# Refining a minibinder against an Acinetobacter PF06476 family protein

The target is a PF06476 family protein from Acinetobacter, or possibly one domain of it. Its binding site is largely helical and rich in lysine and arginine, with a few acidic and hydrophobic residues among them.

Target sequence: MKKLNLSIIALTLFCSPTYANTDPLKGCTAKKRNIEIQLKHAMLRGNKHEIQGLENALHQNINNCDDADLKAQRTQKVLEKQRKVEKLKVELQQQLAQGDQSKILKKQNKLSKAQDELKQARNELER

Starting binder, 65 residues: QSLPERIVDAAKQVYEPFKDANEGVEDLYNDIKDALDDGDEDDFREAVAAFAKKFGPDFLDVLAQ

Structure prediction before any mutation:
Amino acid sequence: MKKLNLSIIALTLFCSPTYANTDPLKGCTAKKRNIEIQLKHAMLRGNKHEIQGLENALHQNINNCDDADLKAQRTQKVLEKQRKVEKLKVELQQQLAQGDQSKILKKQNKLSKAQDELKQARNELER
Amino acid sequence: QSLPERIVDAAKQVYEPFKDANEGVEDLYNDIKDALDDGDEDDFREAVAAFAKKFGPDFLDVLAQ
Repeated sequence: MKKLNLSIIALTLFCSPTYANTDPLKGCTAKKRNIEIQLKHAMLRGNKHEIQGLENALHQNINNCDDADLKAQRTQKVLEKQRKVEKLKVELQQQLAQGDQSKILKKQNKLSKAQDELKQARNELER
Repeated sequence: QSLPERIVDAAKQVYEPFKDANEGVEDLYNDIKDALDDGDEDDFREAVAAFAKKFGPDFLDVLAQ
């Protein structure tokens, strides 16, 4: 008579999904999640070009995204946006000295847009 | 609607689904929009060329509609 062996227990040890790690919602992990959300929206729209592009972006993120490189890239953008804001502040001062109200308003609007872009770039650094 | 305005609208339609997927694509769109708002024709051509290099056929398809 053949007895059942305790070795059957060993075949089940790999099925222990004990932890859903809550990865920080920052960097490459947050970017992956955002790509997945956009892919869902593209699927609801039925746009095959968007779906293919987002699937490719998802694969690139999974295989190639590096948190240090992403942070460095975003930091460089913050510096560029800050430089643009400082340039526009100087240009606005020059325009104020000339007194052309139409050109002053145009330069003020450009400065306001650049300040918003800097704010967005700084927020992106925390994502 | 003028041709530059149609170009800005087409660029927005093309980039917006990818704004979280690709770093810097919103900046490519904003460069076009800001150049139009400012009346900088040279900057507008450069911004459109950079956008078209990134999005090529999709951008042309939307413009043709």

All structures and binding effects described here are computed, not measured. Each candidate is built from the best design so far, called the reference, and compared with it.

## F to L at position 18, D to E at position 20

This candidate is likely a much poorer binder than the starting design. In the binder's first helix, F18 originally packs against target E50, G53 and L54, and D20 against target N34 and Q38. The candidate cannot be placed reliably, though leucine plausibly covers less of that surface than an aromatic ring.

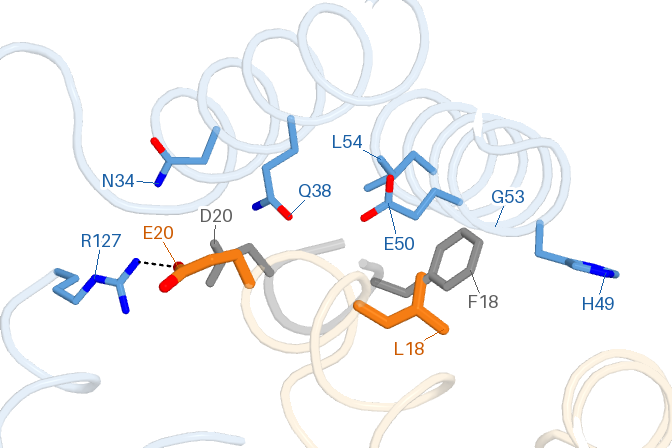
Binder positions 18 (F to L) and 20 (D to E) near target Q38, E50 and L54, with old side chains gray, new ones orange and target residues blue. Dashes in these pictures mark polar contacts in a single prediction; only those that persist from model to model count as bonds in the text.

## D to F at position 20, E to S at position 23, N to D at position 30

Predicted binding weakens, and the pose becomes uncertain. In the reference, the binder's loop residue E23 forms salt bridges with target K31 and R74, which a neutral serine cannot replace. Binder N30 only grazes target E117, but an aspartate there might be repelled.

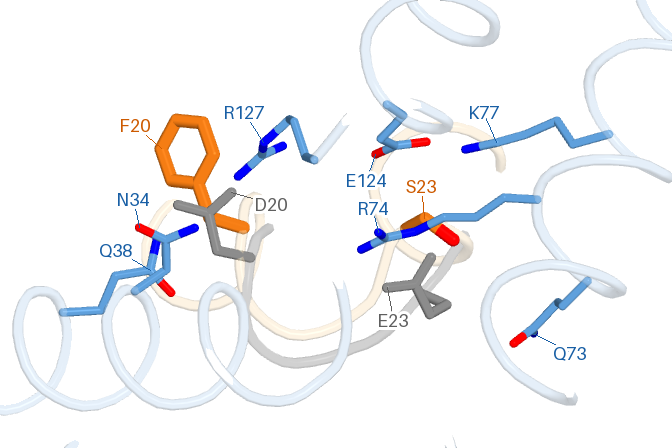
D to F at position 20 and E to S at position 23, overlaid on the reference pose near target N34, Q38 and R74.

## D to M at position 20, K to E at position 33, D to N at position 58

Following these substitutions, the binder is expected to bind more weakly. Its M20 packs on target L54 and makes a backbone hydrogen bond to K31. E33 removes a like-charge pairing with target K113, while N58 finds no steady partner. However, the pose shifts and binder F18 leaves target E50 and L54, which may outweigh the gains.

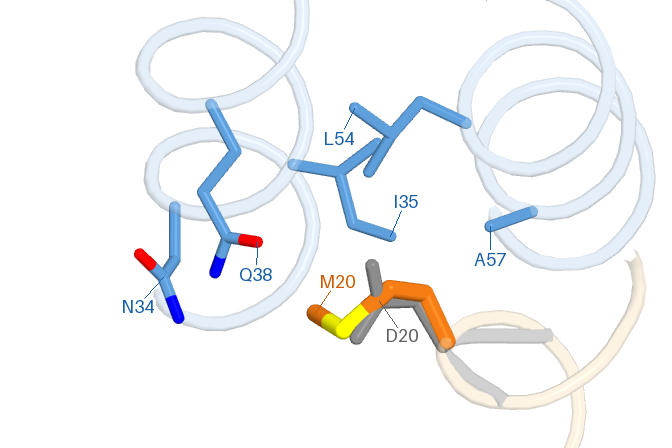
D to M at position 20 near target I35, L54 and A57, with the old binder overlaid on the new pose.

## F to L at position 18, E to I at position 23

This is likely a far poorer binder, with no dependable pose. Isoleucine might suit target L70, which binder E23 packs against, but it cannot pair with target K31 or R74. The ring at position 18 goes too, so neither loss can be judged alone.

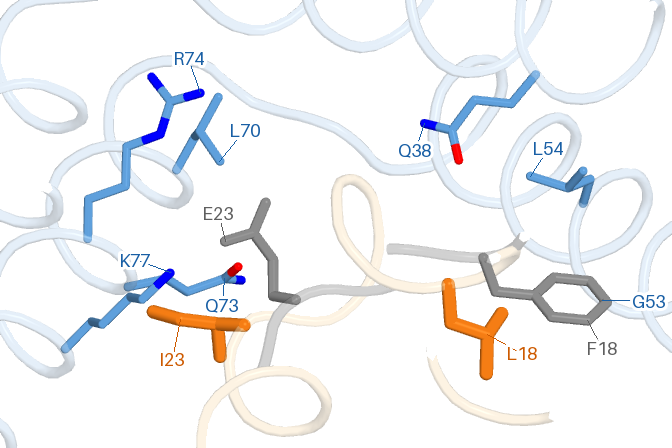
F to L at position 18 and E to I at position 23 near target L54, L70 and R74.

## P to M at position 17, F to V at position 18, D to T at position 20

Modelled binding drops sharply. Binder P17 normally rests on target E50 and hydrogen-bonds to Q38 through its backbone. No clear pose emerges, but replacing this rigid residue while shrinking its aromatic neighbor could spoil the first helix's fit.

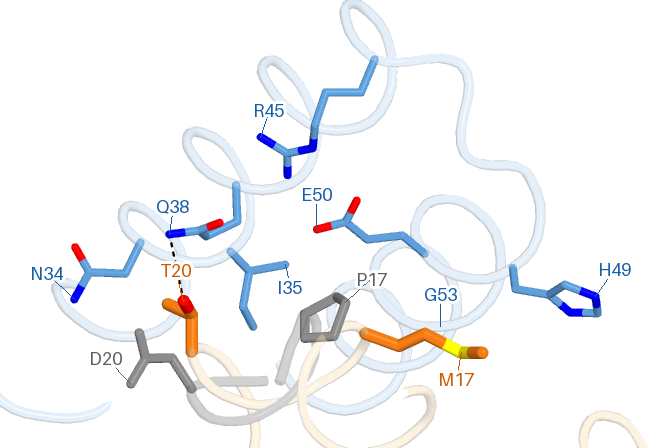
P to M at position 17 and D to T at position 20 near target N34, Q38 and E50.

## A to Q at position 21, E to D at position 23, D to Y at position 34

The candidate is predicted to bind much more weakly, and its placement is unresolved. Glutamine may crowd the spot where binder A21 meets target I35, and aspartate shortens the reach toward target K31 and R74. Tyrosine also removes binder D34's salt bridge to target K84.

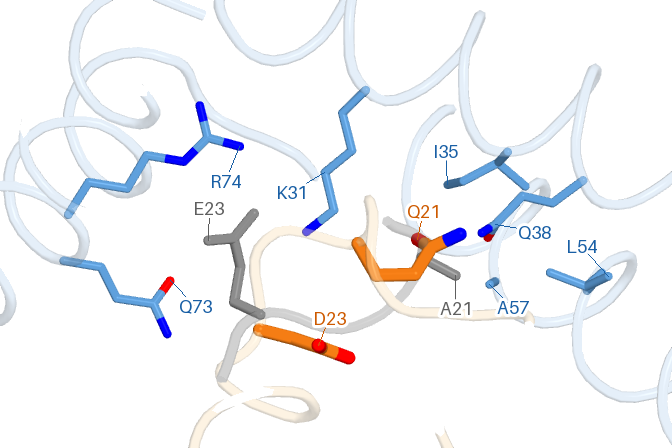
A to Q at position 21 and E to D at position 23, overlaid on the reference pose near target K31, I35 and R74.

## D to V at position 20, D to E at position 27

This pair likely makes a poorer binder, again without a trustworthy pose. Valine puts a helix-unfriendly, nonpolar side chain beside target N34 and Q38. In the binder's second helix, D27 bridges target K77 and K81. Glutamate keeps that charge but may position it differently.

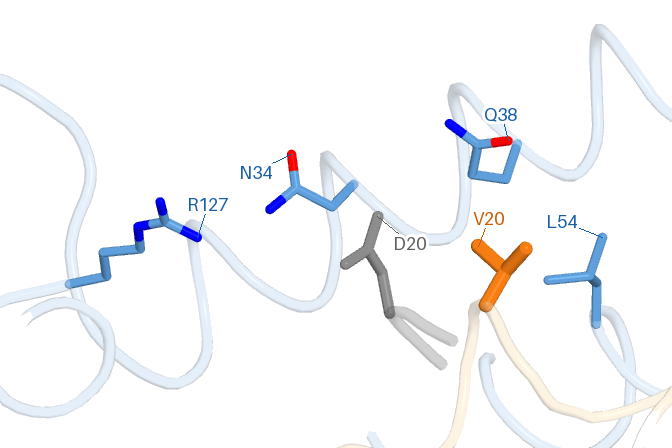
D to V at position 20 near target N34, Q38 and L54.

## N to F at position 22, N to Y at position 30, D to T at position 34

Predicted binding improves, and this candidate becomes the reference. In the binder's loop, F22 packs on target A57, which asparagine only brushed. T34 gives up the salt bridge to target K84 but also removes an acid near E117, while Y30 makes no lasting contact.

Binder A21 and E23 lose packing on target I35 and K31, respectively. Added hydrophobic contact and reduced repulsion may compensate, although their contributions cannot be separated.

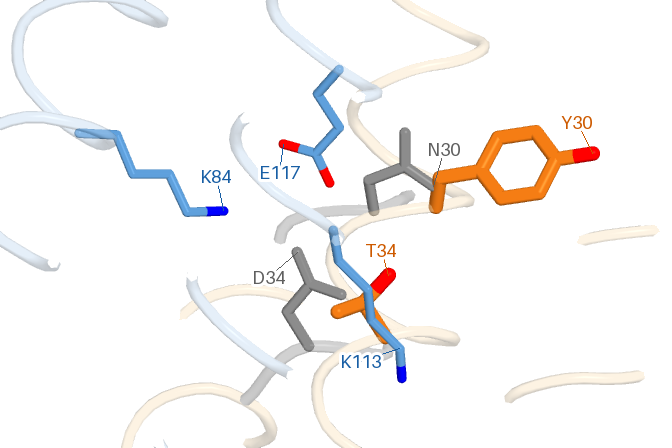
N to Y at position 30 and D to T at position 34 near target K84, K113 and E117.

## E to Q at position 23, D to N at position 27, D to Y at position 43

Following these substitutions, the binder is expected to bind far more weakly and has no reliable pose. All three remove acids that pair with target bases: E23 with K31 and R74, D27 with K77 and K81, and D43 with K110. The amides preserve shape, so lost charge is a plausible cause.

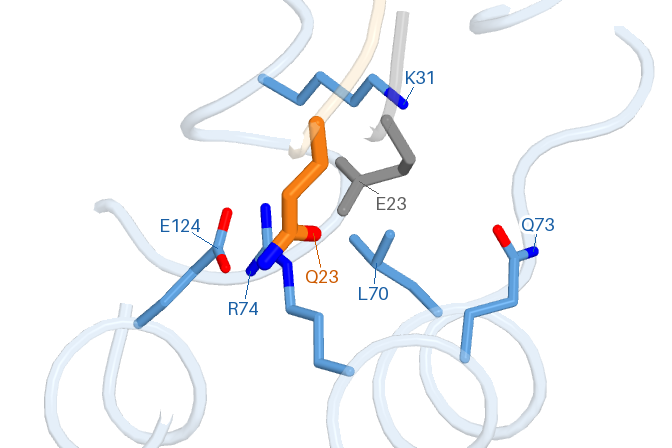
E to Q at position 23, overlaid on the reference pose near target K31, R74 and E124.

## A to I at position 21, D to E at position 40

This candidate is likely much poorer than the reference and cannot be placed with confidence. Binder A21 lightly touches target K31, I35, L54 and A57, perhaps leaving too little room for isoleucine. Lengthening the binder's loop residue D40 could also disturb its salt bridge to target K110.

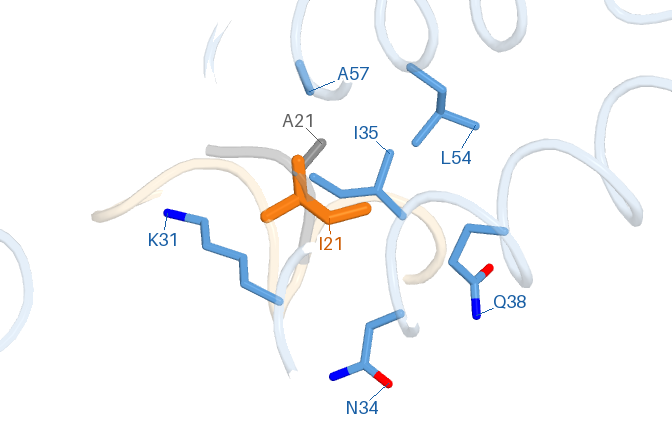
A to I at position 21 among target K31, I35, L54 and A57.

## P to Y at position 17, F to R at position 22, D to T at position 58

Computed binding falls steeply, leaving the pose uncertain. In the reference, binder P17 packs on target E50, F22 packs on A57, and D58 hydrogen-bonds to H49. All three contacts are put at risk, and arginine brings positive charge to an already basic site.

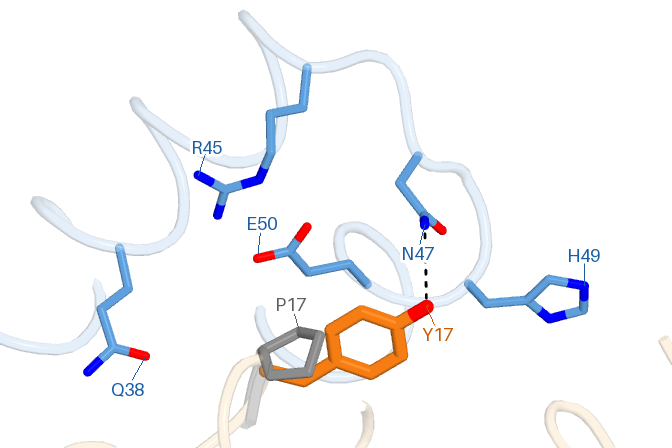
P to Y at position 17 near target R45, H49 and E50.

## E to D at position 23, D to E at position 38

The binder is predicted to bind much more weakly, with no settled pose. Its E23 pairs with target K31 and R74, and its D38 with target K113. Both charges survive the substitutions, which suggests that side-chain length matters in at least one of these places.

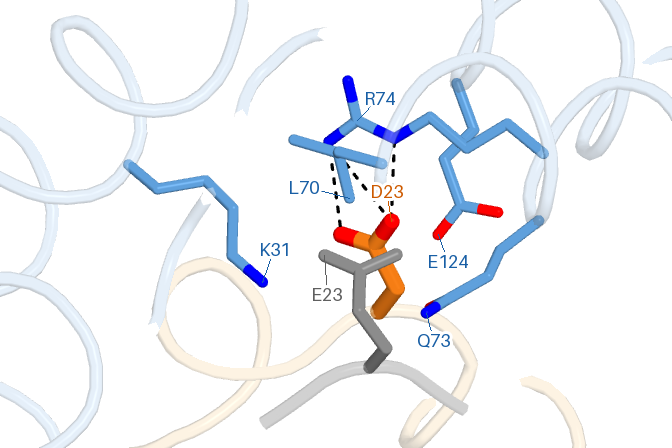
E to D at position 23 near target K31, L70 and R74.

## D to F at position 20, F to N at position 22, T to D at position 34

This is likely a poorer binder than the reference. The pose shifts so that binder F20 occupies target E50, G53 and L54, while F18 loses E50 and G53. The new ring therefore seems to substitute for existing packing. Binder N22 lets go of target A57, and D34 gains a salt bridge to target K113.

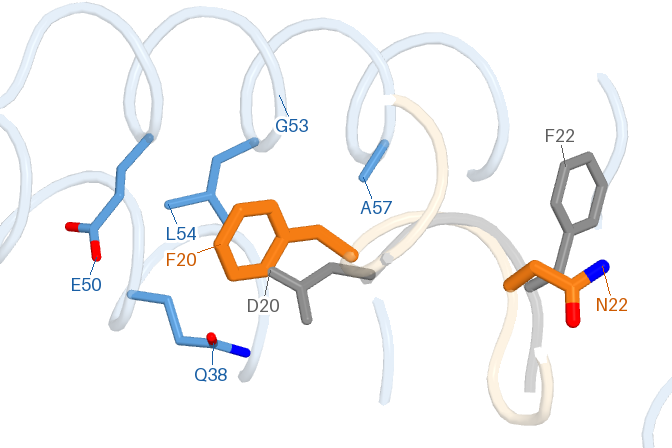
D to F at position 20 and F to N at position 22 near target E50, L54 and A57, with the old binder overlaid on the new pose.

## A to K at position 21, D to N at position 58

Predicted binding is greatly weakened, and no dependable pose results. Lysine brings bulk and charge to the binder's position beside target I35 and L54, with target K31 also close. Asparagine may alter the hydrogen bond from binder D58 to target H49.

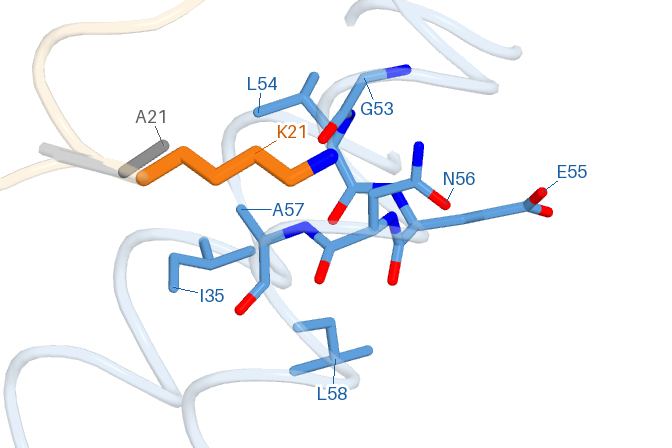
A to K at position 21, overlaid on the reference pose near target I35, L54 and A57.

## K to H at position 19, D to Q at position 20

With these substitutions, the binder is expected to bind far more weakly, in an unresolved pose. Binder K19 only skims target Q38, and D20 packs on target N34. These modest contacts do not explain so large a drop.

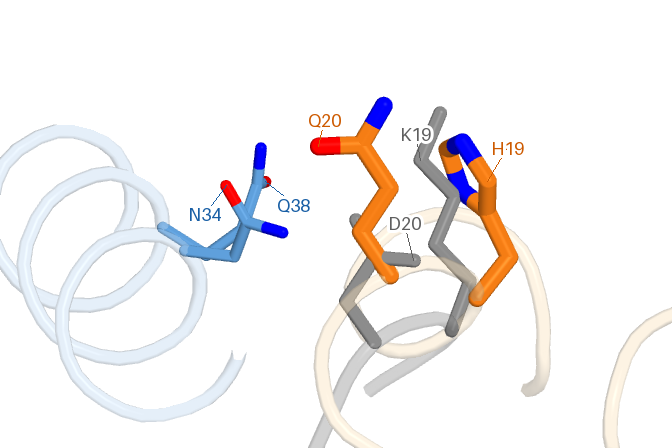
K to H at position 19 and D to Q at position 20 near target N34 and Q38.

## F to Y at position 18, D to E at position 38

This candidate is likely a much poorer binder. Its Y18 keeps target G53 and L54 and hydrogen-bonds to the backbone of H49, but no longer packs on E50. Binder E38 loses the salt bridge to target K113. The new hydrogen bond apparently fails to offset these losses.

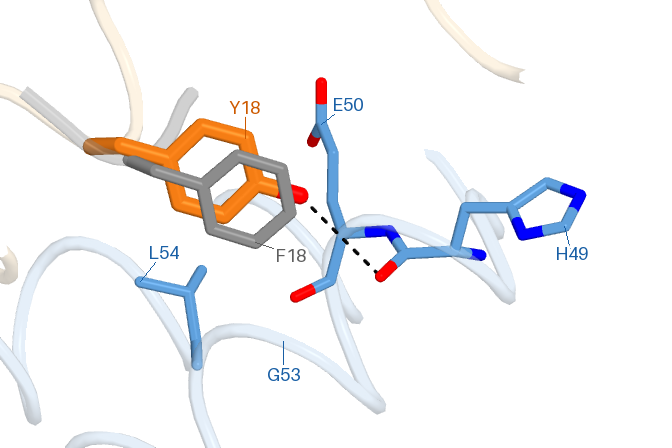
F to Y at position 18 near target H49, E50, G53 and L54.

## T to N at position 34, D to Y at position 58

Modelled binding improves greatly, making this the new reference. In the binder's third helix, Y58 packs on target H49 and E50 and hydrogen-bonds to N47 and E50, where aspartate engaged only H49. Binder N34 hydrogen-bonds to target E117, whereas threonine merely grazed K113.

Elsewhere, binder D37 gains a salt bridge to target K113 and D61 a hydrogen bond to H49, while D43 loses its bridge to K110. Both new side chains offer uncharged hydrogen-bond donors to target acids, so either could contribute.

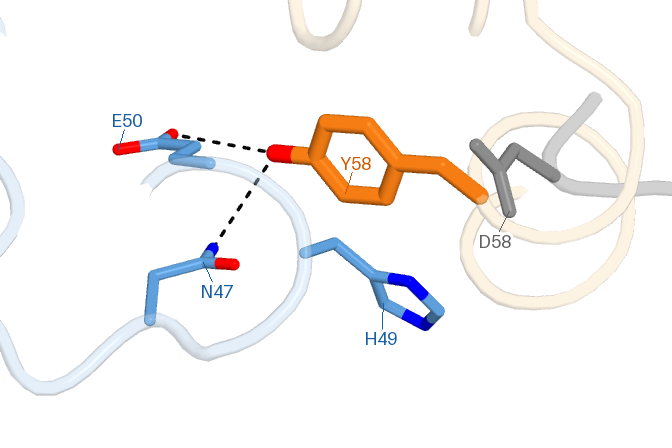
D to Y at position 58 near target N47, H49 and E50.

## D to Q at position 20, D to W at position 27

Following these substitutions, the binder is predicted to bind about as strongly as before, and the reference stays. Binder Q20 adds a hydrogen bond to target N34. W27 trades salt bridges with target K77 and K81 for packing on those lysines and on E117, Q120 and A121. Broad packing may make up for the lost charge.

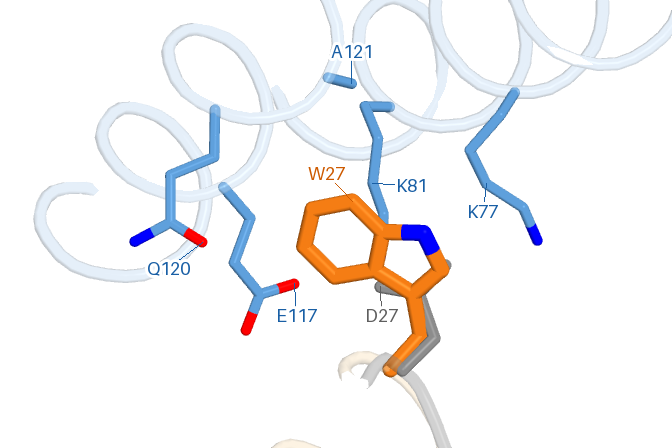
D to W at position 27 near target K77, K81, E117, Q120 and A121.

## The final design

The best design carries F22, Y30, N34 and Y58. It has a confidently modelled interface and is predicted to bind far better than the starting binder.

Final sequence: QSLPERIVDAAKQVYEPFKDAFEGVEDLYYDIKNALDDGDEDDFREAVAAFAKKFGPYFLDVLAQ

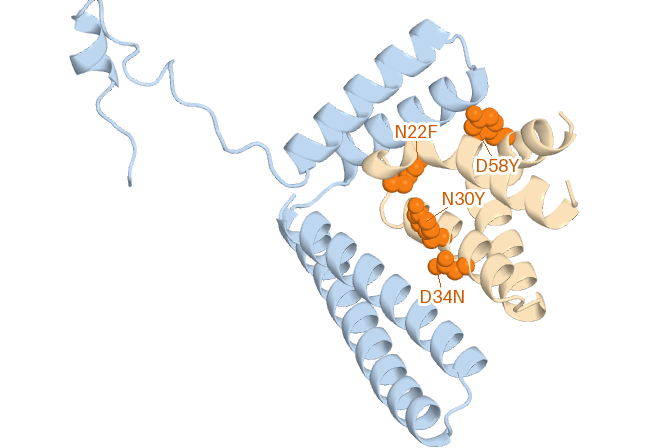
The final complex, with the target pale blue, the binder pale orange and side chains that differ from the start as orange spheres.

## What this target wants from a binder

Because every candidate combines substitutions, preferences at single positions remain inferences. The predictions favor a binder with P17 and F18 against the target's E50, G53 and L54 patch, a small A21 beside target I35, and an aromatic F22 on target A57. They also favor neutral hydrogen-bond donors facing target acids: binder N34 toward E117, and Y58 toward N47 and E50, with its ring on H49.

Facing the target's bases, the modelled interface favors binder E23 for K31 and R74, and D37 and D38 for K113. Binder position 27 appears to accept either aspartate or tryptophan against target K77 and K81.

The predictions argue against replacing binder F18 or E23, enlarging A21, lengthening D38, or putting a large hydrophobic residue at position 20, where it can shift the pose.